Student: The target is a RimJ/RimL family protein N-acetyltransferase from Catalinimonas alkaloidigena.

Target sequence: MLLRRYREGDGEMFFELIRRERTRLAESFPVTVSQAPDLRSAEEHIQHLAAQWYLRKTYAFALLAPDTQQYLGYLAIKNLNWFHQHGELAYFLAAHAEGQGLMREAIGRVVGFAWDELKLNRLYIRAFVHNERSRHLALACGFQEEGVLKEEFRLPDGRYTDVACYGLTRQQFEASR

Starting minibinder: MNDIILTEDEILFLLRSLRRQVNRGNRSIAREFVQVFEDFYDQLSPDHRRRFDRLAARYERMR

Backbone model:
């Protein structure tokens, strides 16, 4: 699988994935879905991500099939705290790319980037408690459950949902190798 | 931390991006690109600084 920065022109593939899978993605990624209601909004979001990289606020990667360049998903380090050296991972895959170990591989590479290039000490993942796939993936990638934040997120329909929290320190990562 | 050195192609990309957001009236994203150029201003040639400064002036006049 190919992992690269977002660039000019990527708004179309981002929008098409979101449009195609909107119902499925809205259950666990309502904010992400809200970023791309149309092509123009998706293009603007890609431009926002491009600026964020240079501002050191979000490091977002597109996941692509190496032979076809088919867009497979999104993986980013966000909510950077440079003084305390931690950041948050956020990710999703197209449905057809799930269950093949692709995101596990991608997370492993981005974790390495976080340690080696960004000099972070800790990464964390927050997932809605009903997002079973993201929660299992976090555990499979060596993150440890650190707790559940009750009613942490208000969904667009006004209901509240719990958020499960997972963490991984550089020391925990090195000890597990 | 990140000691990014901008290439010529990156500077031109960032200038295009800022121009696009200013032309479209997208003040919030334009502000982000202005911040990028402020962070990297000392790496810009005099020509690139003039181009950025003109776009920044247009940004300042946005609502």
């Amino acid at each position: 699988m190919l992992l690269r920065r977002y660039r000019e022109g990527d708004g179309e593939m981002f929008f098409e994935l979101i449009r195609r899978e909107r119902t499925r993605l809205a259950e666990s990624f309502p904010v992400t879905v809200s970023q791309a209601p149309d092509l123009r909004s998706a293009e603007e979001h890609i431009q926002h991500l491009a600026a964020q990289w240079y501002l050191r606020k979000t490091y977002a990667f597109a996941l692509l099939a190496p032979d076809t360049q088919q867009y497979l998903g999104y993986l980013a380090i966000k909510n950077l705290n440079w003084f305390h050296q931690h950041g948050e991972l956020a990710y999703f895959l197209a449905a057809h790319a799930e269950g093949q170990g692709l995101m596990r591989e991608a997370i492993g590479r981005v974790v390495g980037f976080a340690w080696d290039e960004l000099k972070l000490n800790r990464l964390y993942i927050r997932a809605f408690v009903h997002n079973e796939r993201s929660r299992h993936l976090a555990l499979a990638c060596g993150f440890q459950e650190e707790g559940v934040l009750k009613e942490e997120f208000r969904l667009p329909d006004g209901r509240y949902t719990d958020v499960a929290c997972y963490g991984l320190t550089r020391q925990q990562f090195e000890a597990s190798r | 931390m990140n000691d990014i050195i901008l290439t010529e192609d990156e500077i031109l990309f960032l200038l295009r991006s800022l121009r696009r957001q200013v032309n479209r009236g997208n003040r919030s994203i334009a502000r982000e690109f202005v911040q990028v150029f402020e962070d990297f201003y000392d790496q810009l040639s005099p020509d690139h600084r003039r181009r950025f400064d003109r776009l920044a002036a247009r940004y300042e006049r946005m609502r």

Tutor: Every structure and outcome here is a computed prediction, with no experimental confirmation.

Student: The starting design is our template. Its I29 sits against target E44, Q47 and H48, its E32 hydrogen-bonds to target H48 and Q52, and its Q35 touches target L55. Does predicted binding survive I29L, E32V and Q35E intact?

Tutor: No, it weakens sharply. L29 loses contact with target Q47, while E35 still touches L55. V32 only grazes the target, and its inability to make glutamate's hydrogen bonds is a plausible cause.

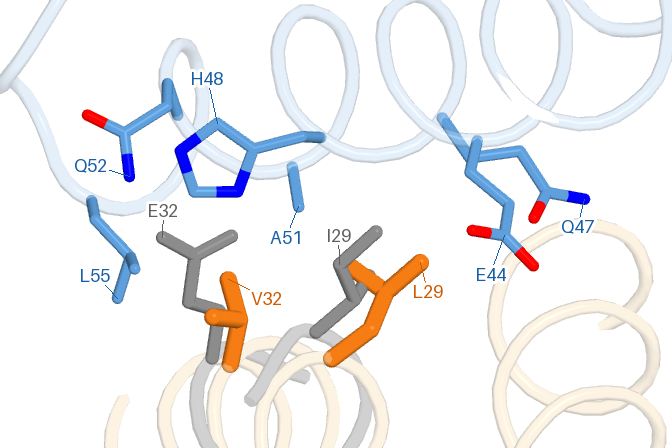
Binder mutations E32V and I29L near target E44, Q47, H48 and Q52, with old side chains gray, new ones orange and target residues blue. Dashes in these pictures mark polar contacts in a single prediction; a bond that most other predictions lack is treated as absent in the text.

Student: Binder S17 hydrogen-bonds to target Q47, while Q21 brushes that residue and D39 brushes target L55. Quick check on S17A, Q21E and D39Q: predicted gain, loss, or wash?

Tutor: A large loss, with no reliable placement on the target. Alanine lacks serine's hydroxyl, and E21 may bring negative charge near target E44, but neither effect is isolated.

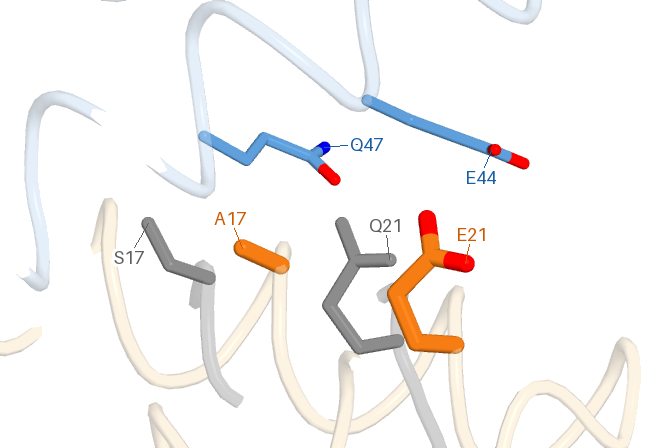
Q21E and S17A with target E44 and Q47.

Student: Binder N2 has no stable contact, I4 rests on target Y54, and F13 on target A50. What do N2L, I4M and F13R do to predicted binding?

Tutor: Nothing notable; it holds steady, and we keep the template. M4 still meets Y54, while L2 and R13 find no lasting partner. The ring at 13 seems dispensable in this combination.

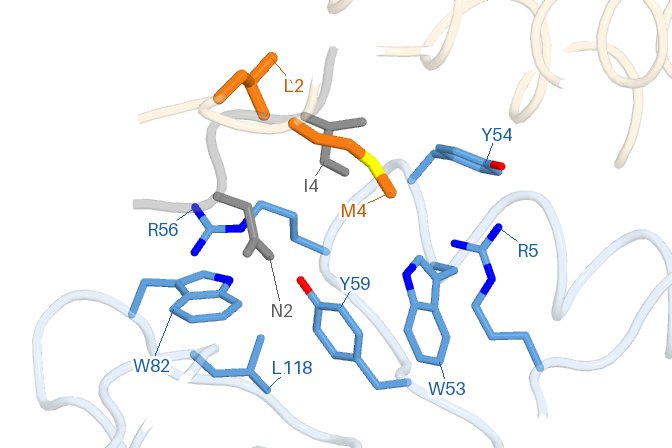
I4M and N2L with target residues including W53, Y54 and R56.

Student: Binder E10 hydrogen-bonds to target Y54, R20 forms a salt bridge with target E8, and E32 bonds to target H48 and Q52. Does modelled binding survive E10F, R20Y and E32I?

Tutor: No, it drops steeply, and the pose becomes uncertain. Three charged residues with polar partners change together, so the cost may be shared.

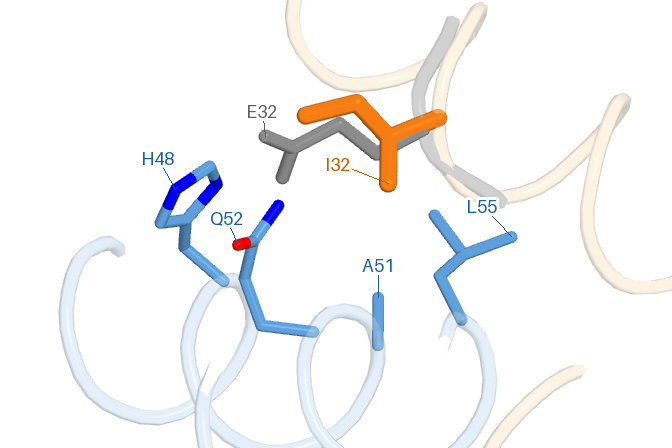
E32I with target H48, A51, Q52 and L55.

Student: Binder L6 lies in a loop against target Y54, and D9 has no regular partner. For L6I with D9E, is the prediction a gain, loss, or wash?

Tutor: A loss. I6 still touches Y54 and E9 stays free. Binder E32 loses its hydrogen bond to target Q52, but the contacts at the mutated positions don't explain the result.

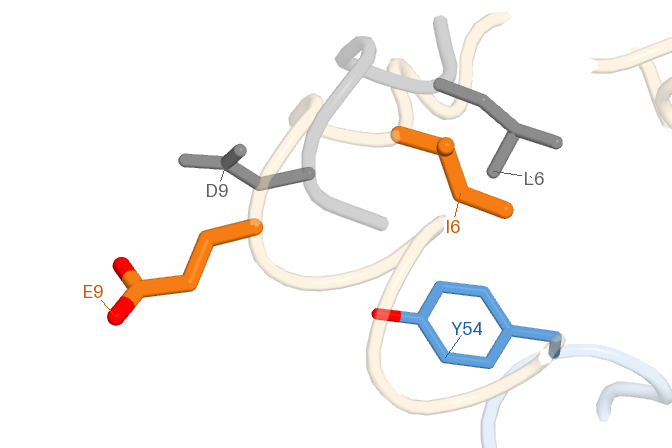
L6I and D9E with target Y54.

Student: Binder R16 pairs with target E8, and I29 nestles against target E44, Q47 and H48. What do R16V and I29K do to expected binding?

Tutor: They weaken it greatly, leaving no dependable pose. Valine cannot keep the salt bridge, and lysine puts a charge where a hydrophobic side chain fitted. Either could matter.

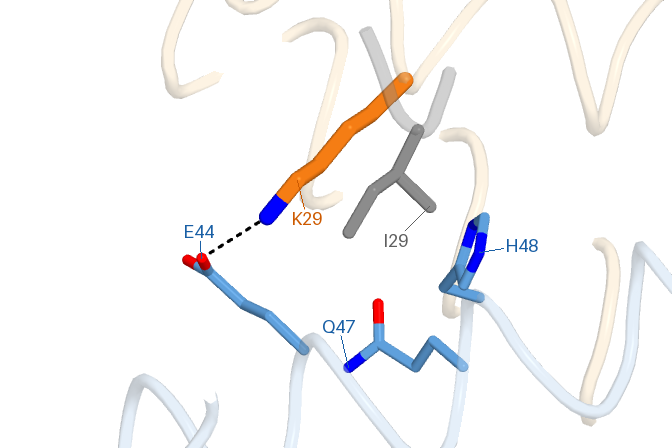
I29K with target E44, Q47 and H48.

Student: Binder L6 and E10 both meet target Y54, and F13 meets target A50. Does predicted binding come through L6A, E10Y and F13Y intact?

Tutor: No, it falls a long way, and the binder has no convincing placement. Shrinking residue 6 while removing the carboxylate at 10 probably undermines the hold on Y54.

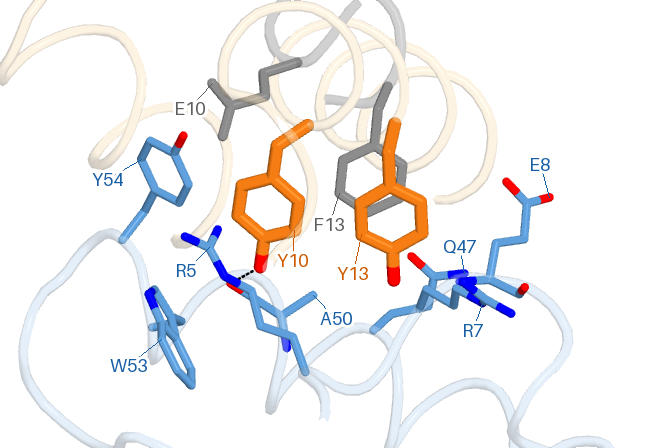
F13Y and E10Y with target residues including R5, A50 and Y54.

Student: How about L6F and E10R, again at target Y54, plus I29F at target E44, Q47 and H48: predicted gain, loss, or wash?

Tutor: A heavy loss, without a trustworthy pose. The rings may crowd their sites, and arginine could be repelled by nearby target R5.

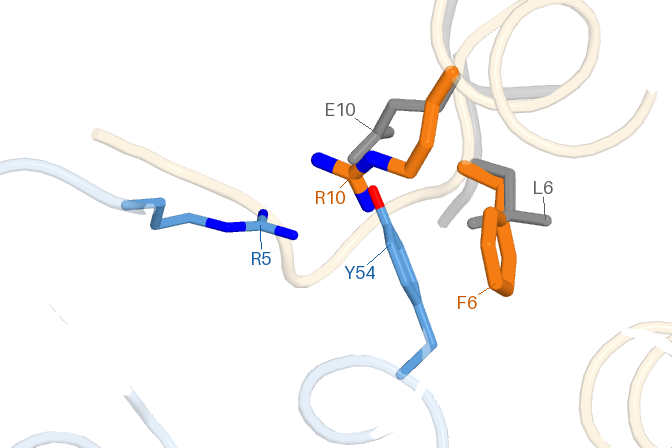
E10R and L6F laid onto the template's pose, with target R5 and Y54.

Student: Binder L14 leans on target Y54, and E32 bonds to target H48 and Q52. What do L14F and E32V do to modelled binding?

Tutor: They weaken it severely, and no clear pose emerges. Valine's missing hydrogen bonds are again a suspect, though this pair cannot tell us what F14 does alone.

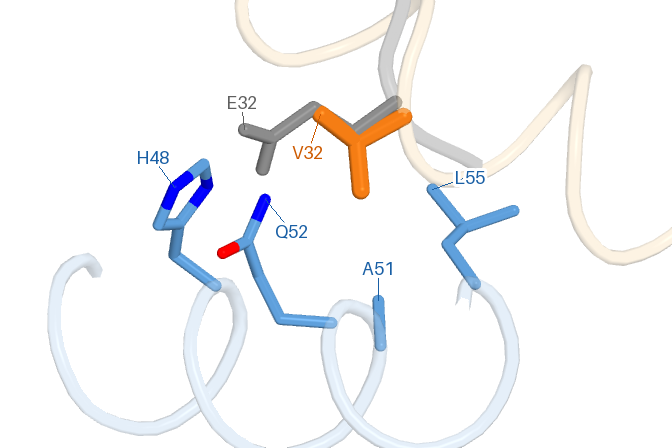
E32V with target H48, A51, Q52 and L55.

Student: Binder L14 touches target Y54, and F33 covers target Q47 and A51. Does predicted binding survive L14I and F33Y?

Tutor: No, it is far weaker, and the placement is unreliable. Isoleucine branches closer to the backbone and tyrosine adds a hydroxyl, so either might disturb a close fit.

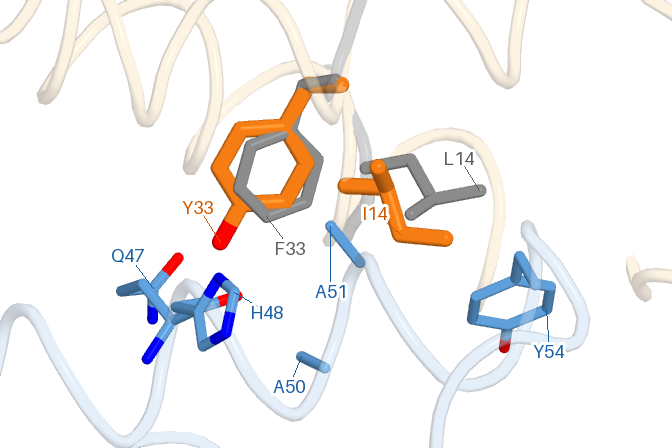
F33Y and L14I laid onto the template's pose, with target Q47, A50, A51 and Y54.

Student: Take L14F at target Y54, I29L at target E44, Q47 and H48, and Q35E at target L55. Predicted gain, loss, or wash?

Tutor: A gain, and this candidate becomes the template. F14 spans target A50 and Y54, L29 keeps all three neighbors, and E35 only skims L55. Binder F13 also reaches target R7 and Q47, while S17, R20 and N26 lose polar bonds. Broader packing may outweigh those losses. All three mutations previously failed alongside E32V, which casts more suspicion on that valine.

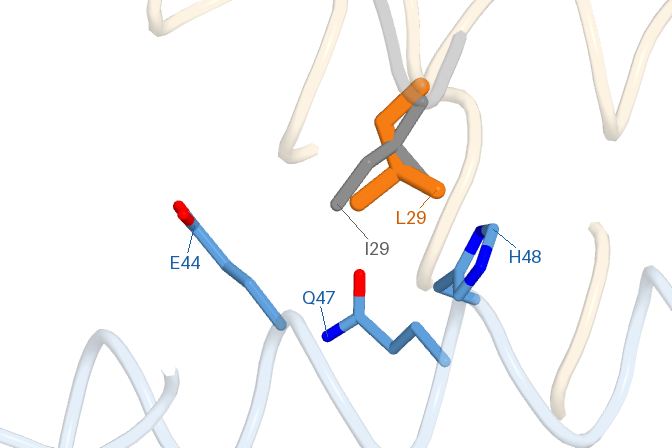
I29L with target E44, Q47 and H48.

Student: In this template, binder R24 pairs with target E44 and lies against target R40 despite their like charges. L29 touches target E44, Q47 and H48. What do R24K and L29M do to predicted binding?

Tutor: They weaken it greatly. K24 keeps the salt bridge but leaves R40, and M29 retains only H48. Lost packing seems to cost more than any relief from repulsion gains.

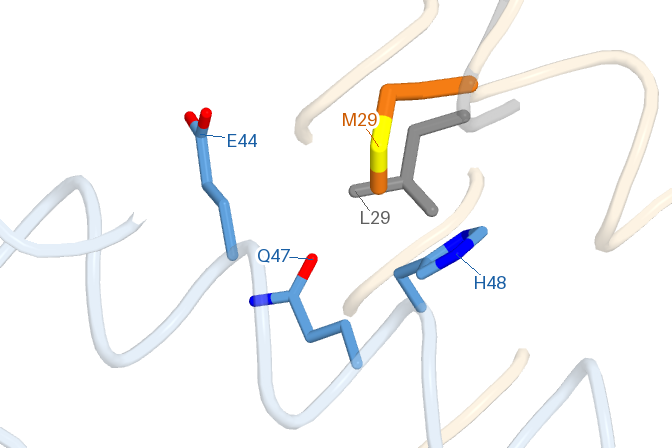
L29M with target E44, Q47 and H48.

Student: Binder I4 now has no persistent contact, while L6 still meets target Y54. Does modelled binding survive I4V and L6I intact?

Tutor: Yes, and it improves, so both mutations join the template. V4 and I6 both rest on Y54, perhaps seating the loop better. Since L6I lost alongside D9E in the starting design, we can't call it beneficial alone.

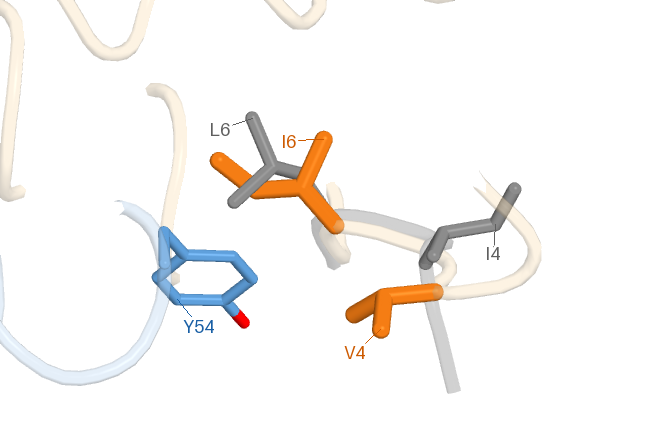
L6I and I4V with target Y54.

Student: Binder T7 and F37 have no steady target contacts, and E32 still bonds to target H48 and Q52. T7E, E32V and F37L: predicted gain, loss, or wash?

Tutor: A large loss. V32 keeps only packing against H48, and E7 and L37 find no partner. Beyond the lost hydrogen bonds, shrinking F37 might disturb the binder's own core.

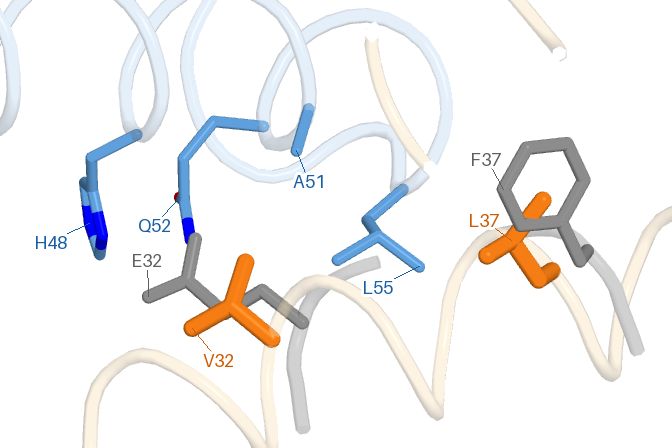
E32V and F37L with target H48, A51, Q52 and L55.

Student: What happens to expected binding with E32V at target H48 and Q52, F33L at target Q47 and A51, and Y59F, which has no regular target contact?

Tutor: It weakens. V32 and L33 hardly reach the target, and F59 stays uninvolved. Binder E35 gains a salt bridge to target K57, apparently too little to compensate.

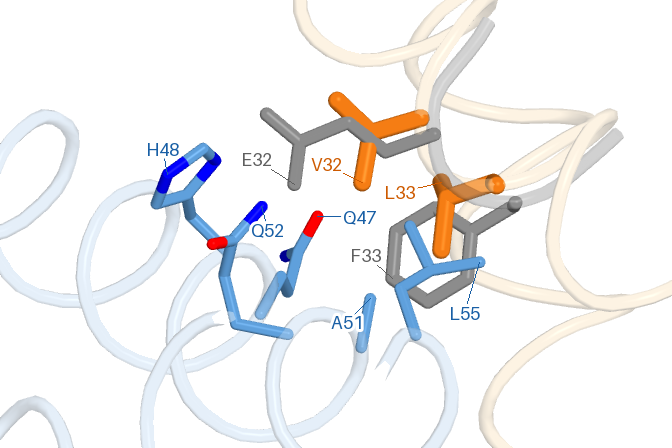
E32V and F33L with target Q47, H48, A51, Q52 and L55.

Student: Binder E10 bonds to target Y54 and now pairs with target R5. Q21 touches target E44 and bonds to Q47, while E32 bonds to target H48 and Q52. Does predicted binding survive E10K, Q21F and E32D?

Tutor: No, it plunges. K10 faces R5 with a like charge and loses Y54. F21 packs but cannot replace the hydrogen bond. D32 holds H48 yet misses Q52, presumably because it is shorter. All three could contribute.

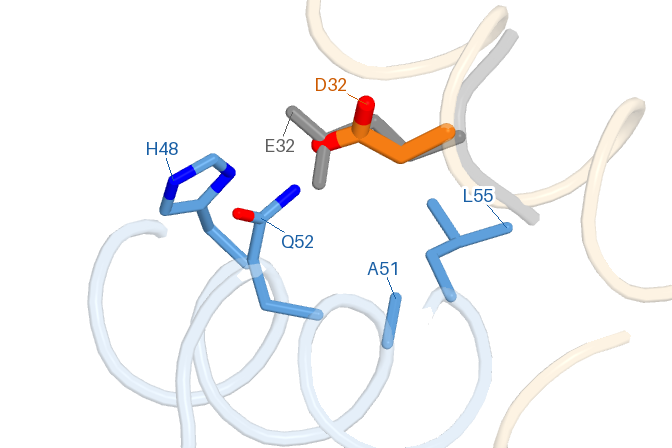
E32D with target H48, A51, Q52 and L55.

Student: Binder N23 has no lasting contact. Combine N23D with E32V, at target H48 and Q52: predicted gain, loss, or wash?

Tutor: A loss. D23 remains unpaired, V32 only brushes the surface, and binder L29 slips off target Q47. The mutation at 32 is the likelier cause.

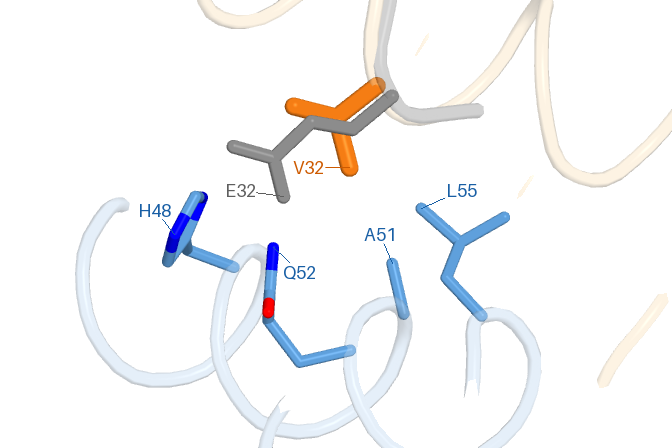
E32V with target H48, A51, Q52 and L55.

Student: The binder has its own H48, in the third helix, with no stable target contact. What does H48N do to modelled binding when paired with E32V, at the target's H48 and Q52?

Tutor: The pair weakens it. N48 finds no partner, V32 makes only glancing contact, and binder L29 again leaves target Q47. Similar losses with different noncontacting mutations implicate E32V, though it never appears alone.

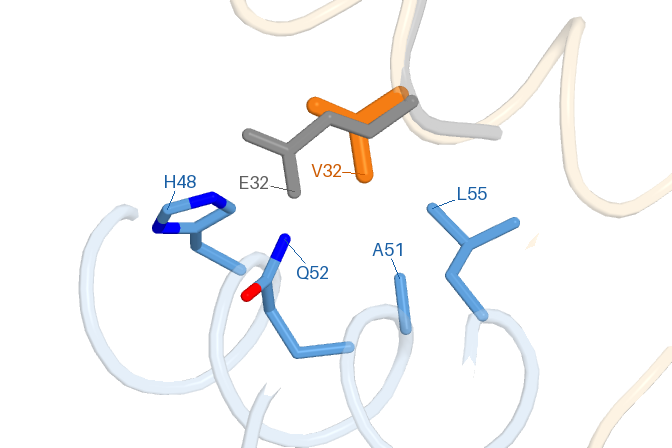
E32V with target H48, A51, Q52 and L55.

Student: Which design is best overall?

Tutor: The template carrying I4V, L6I, L14F, I29L and Q35E. Its predicted binding is far better than the starting design's, and its interface is modelled with confidence.

Final sequence: MNDVIITEDEILFFLRSLRRQVNRGNRSLAREFVEVFEDFYDQLSPDHRRRFDRLAARYERMR

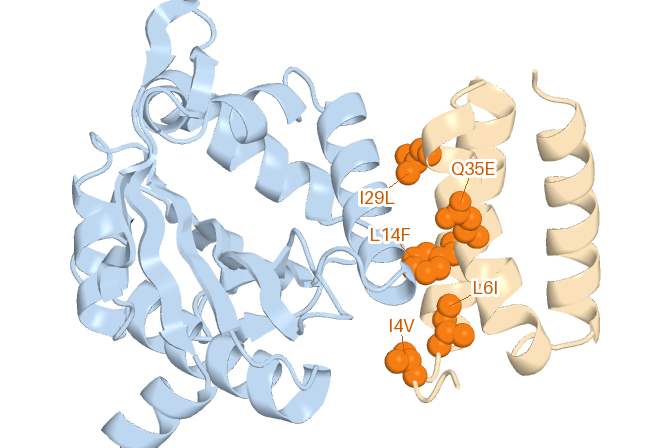
The whole final complex, with the target pale blue, the binder pale orange and the mutated side chains as orange spheres.

Student: So what does this target want from a binder?

Tutor: The predictions favor hydrophobic cover on its helical surface. Binder V4, I6, F14, V36 and F40 gather around target Y54. F13 and F14 cover target A50, F33 and V36 cover target A51, and L29 fits against target E44, Q47 and H48.

They also favor well-placed polar partners. Glutamate at binder position 32 reaches both target H48 and Q52, and glutamate at 10 engages target R5 and Y54. Binder R16 pairs with target E8, R24 with target E44, and Q21 bonds to target Q47.

The choices to avoid are hydrophobic or shorter residues at binder position 32, positive or aromatic ones at 10, and lysine, methionine or phenylalanine at 29. Replacing F33 also fares poorly. Every candidate combines mutations, so each of these preferences is an inference.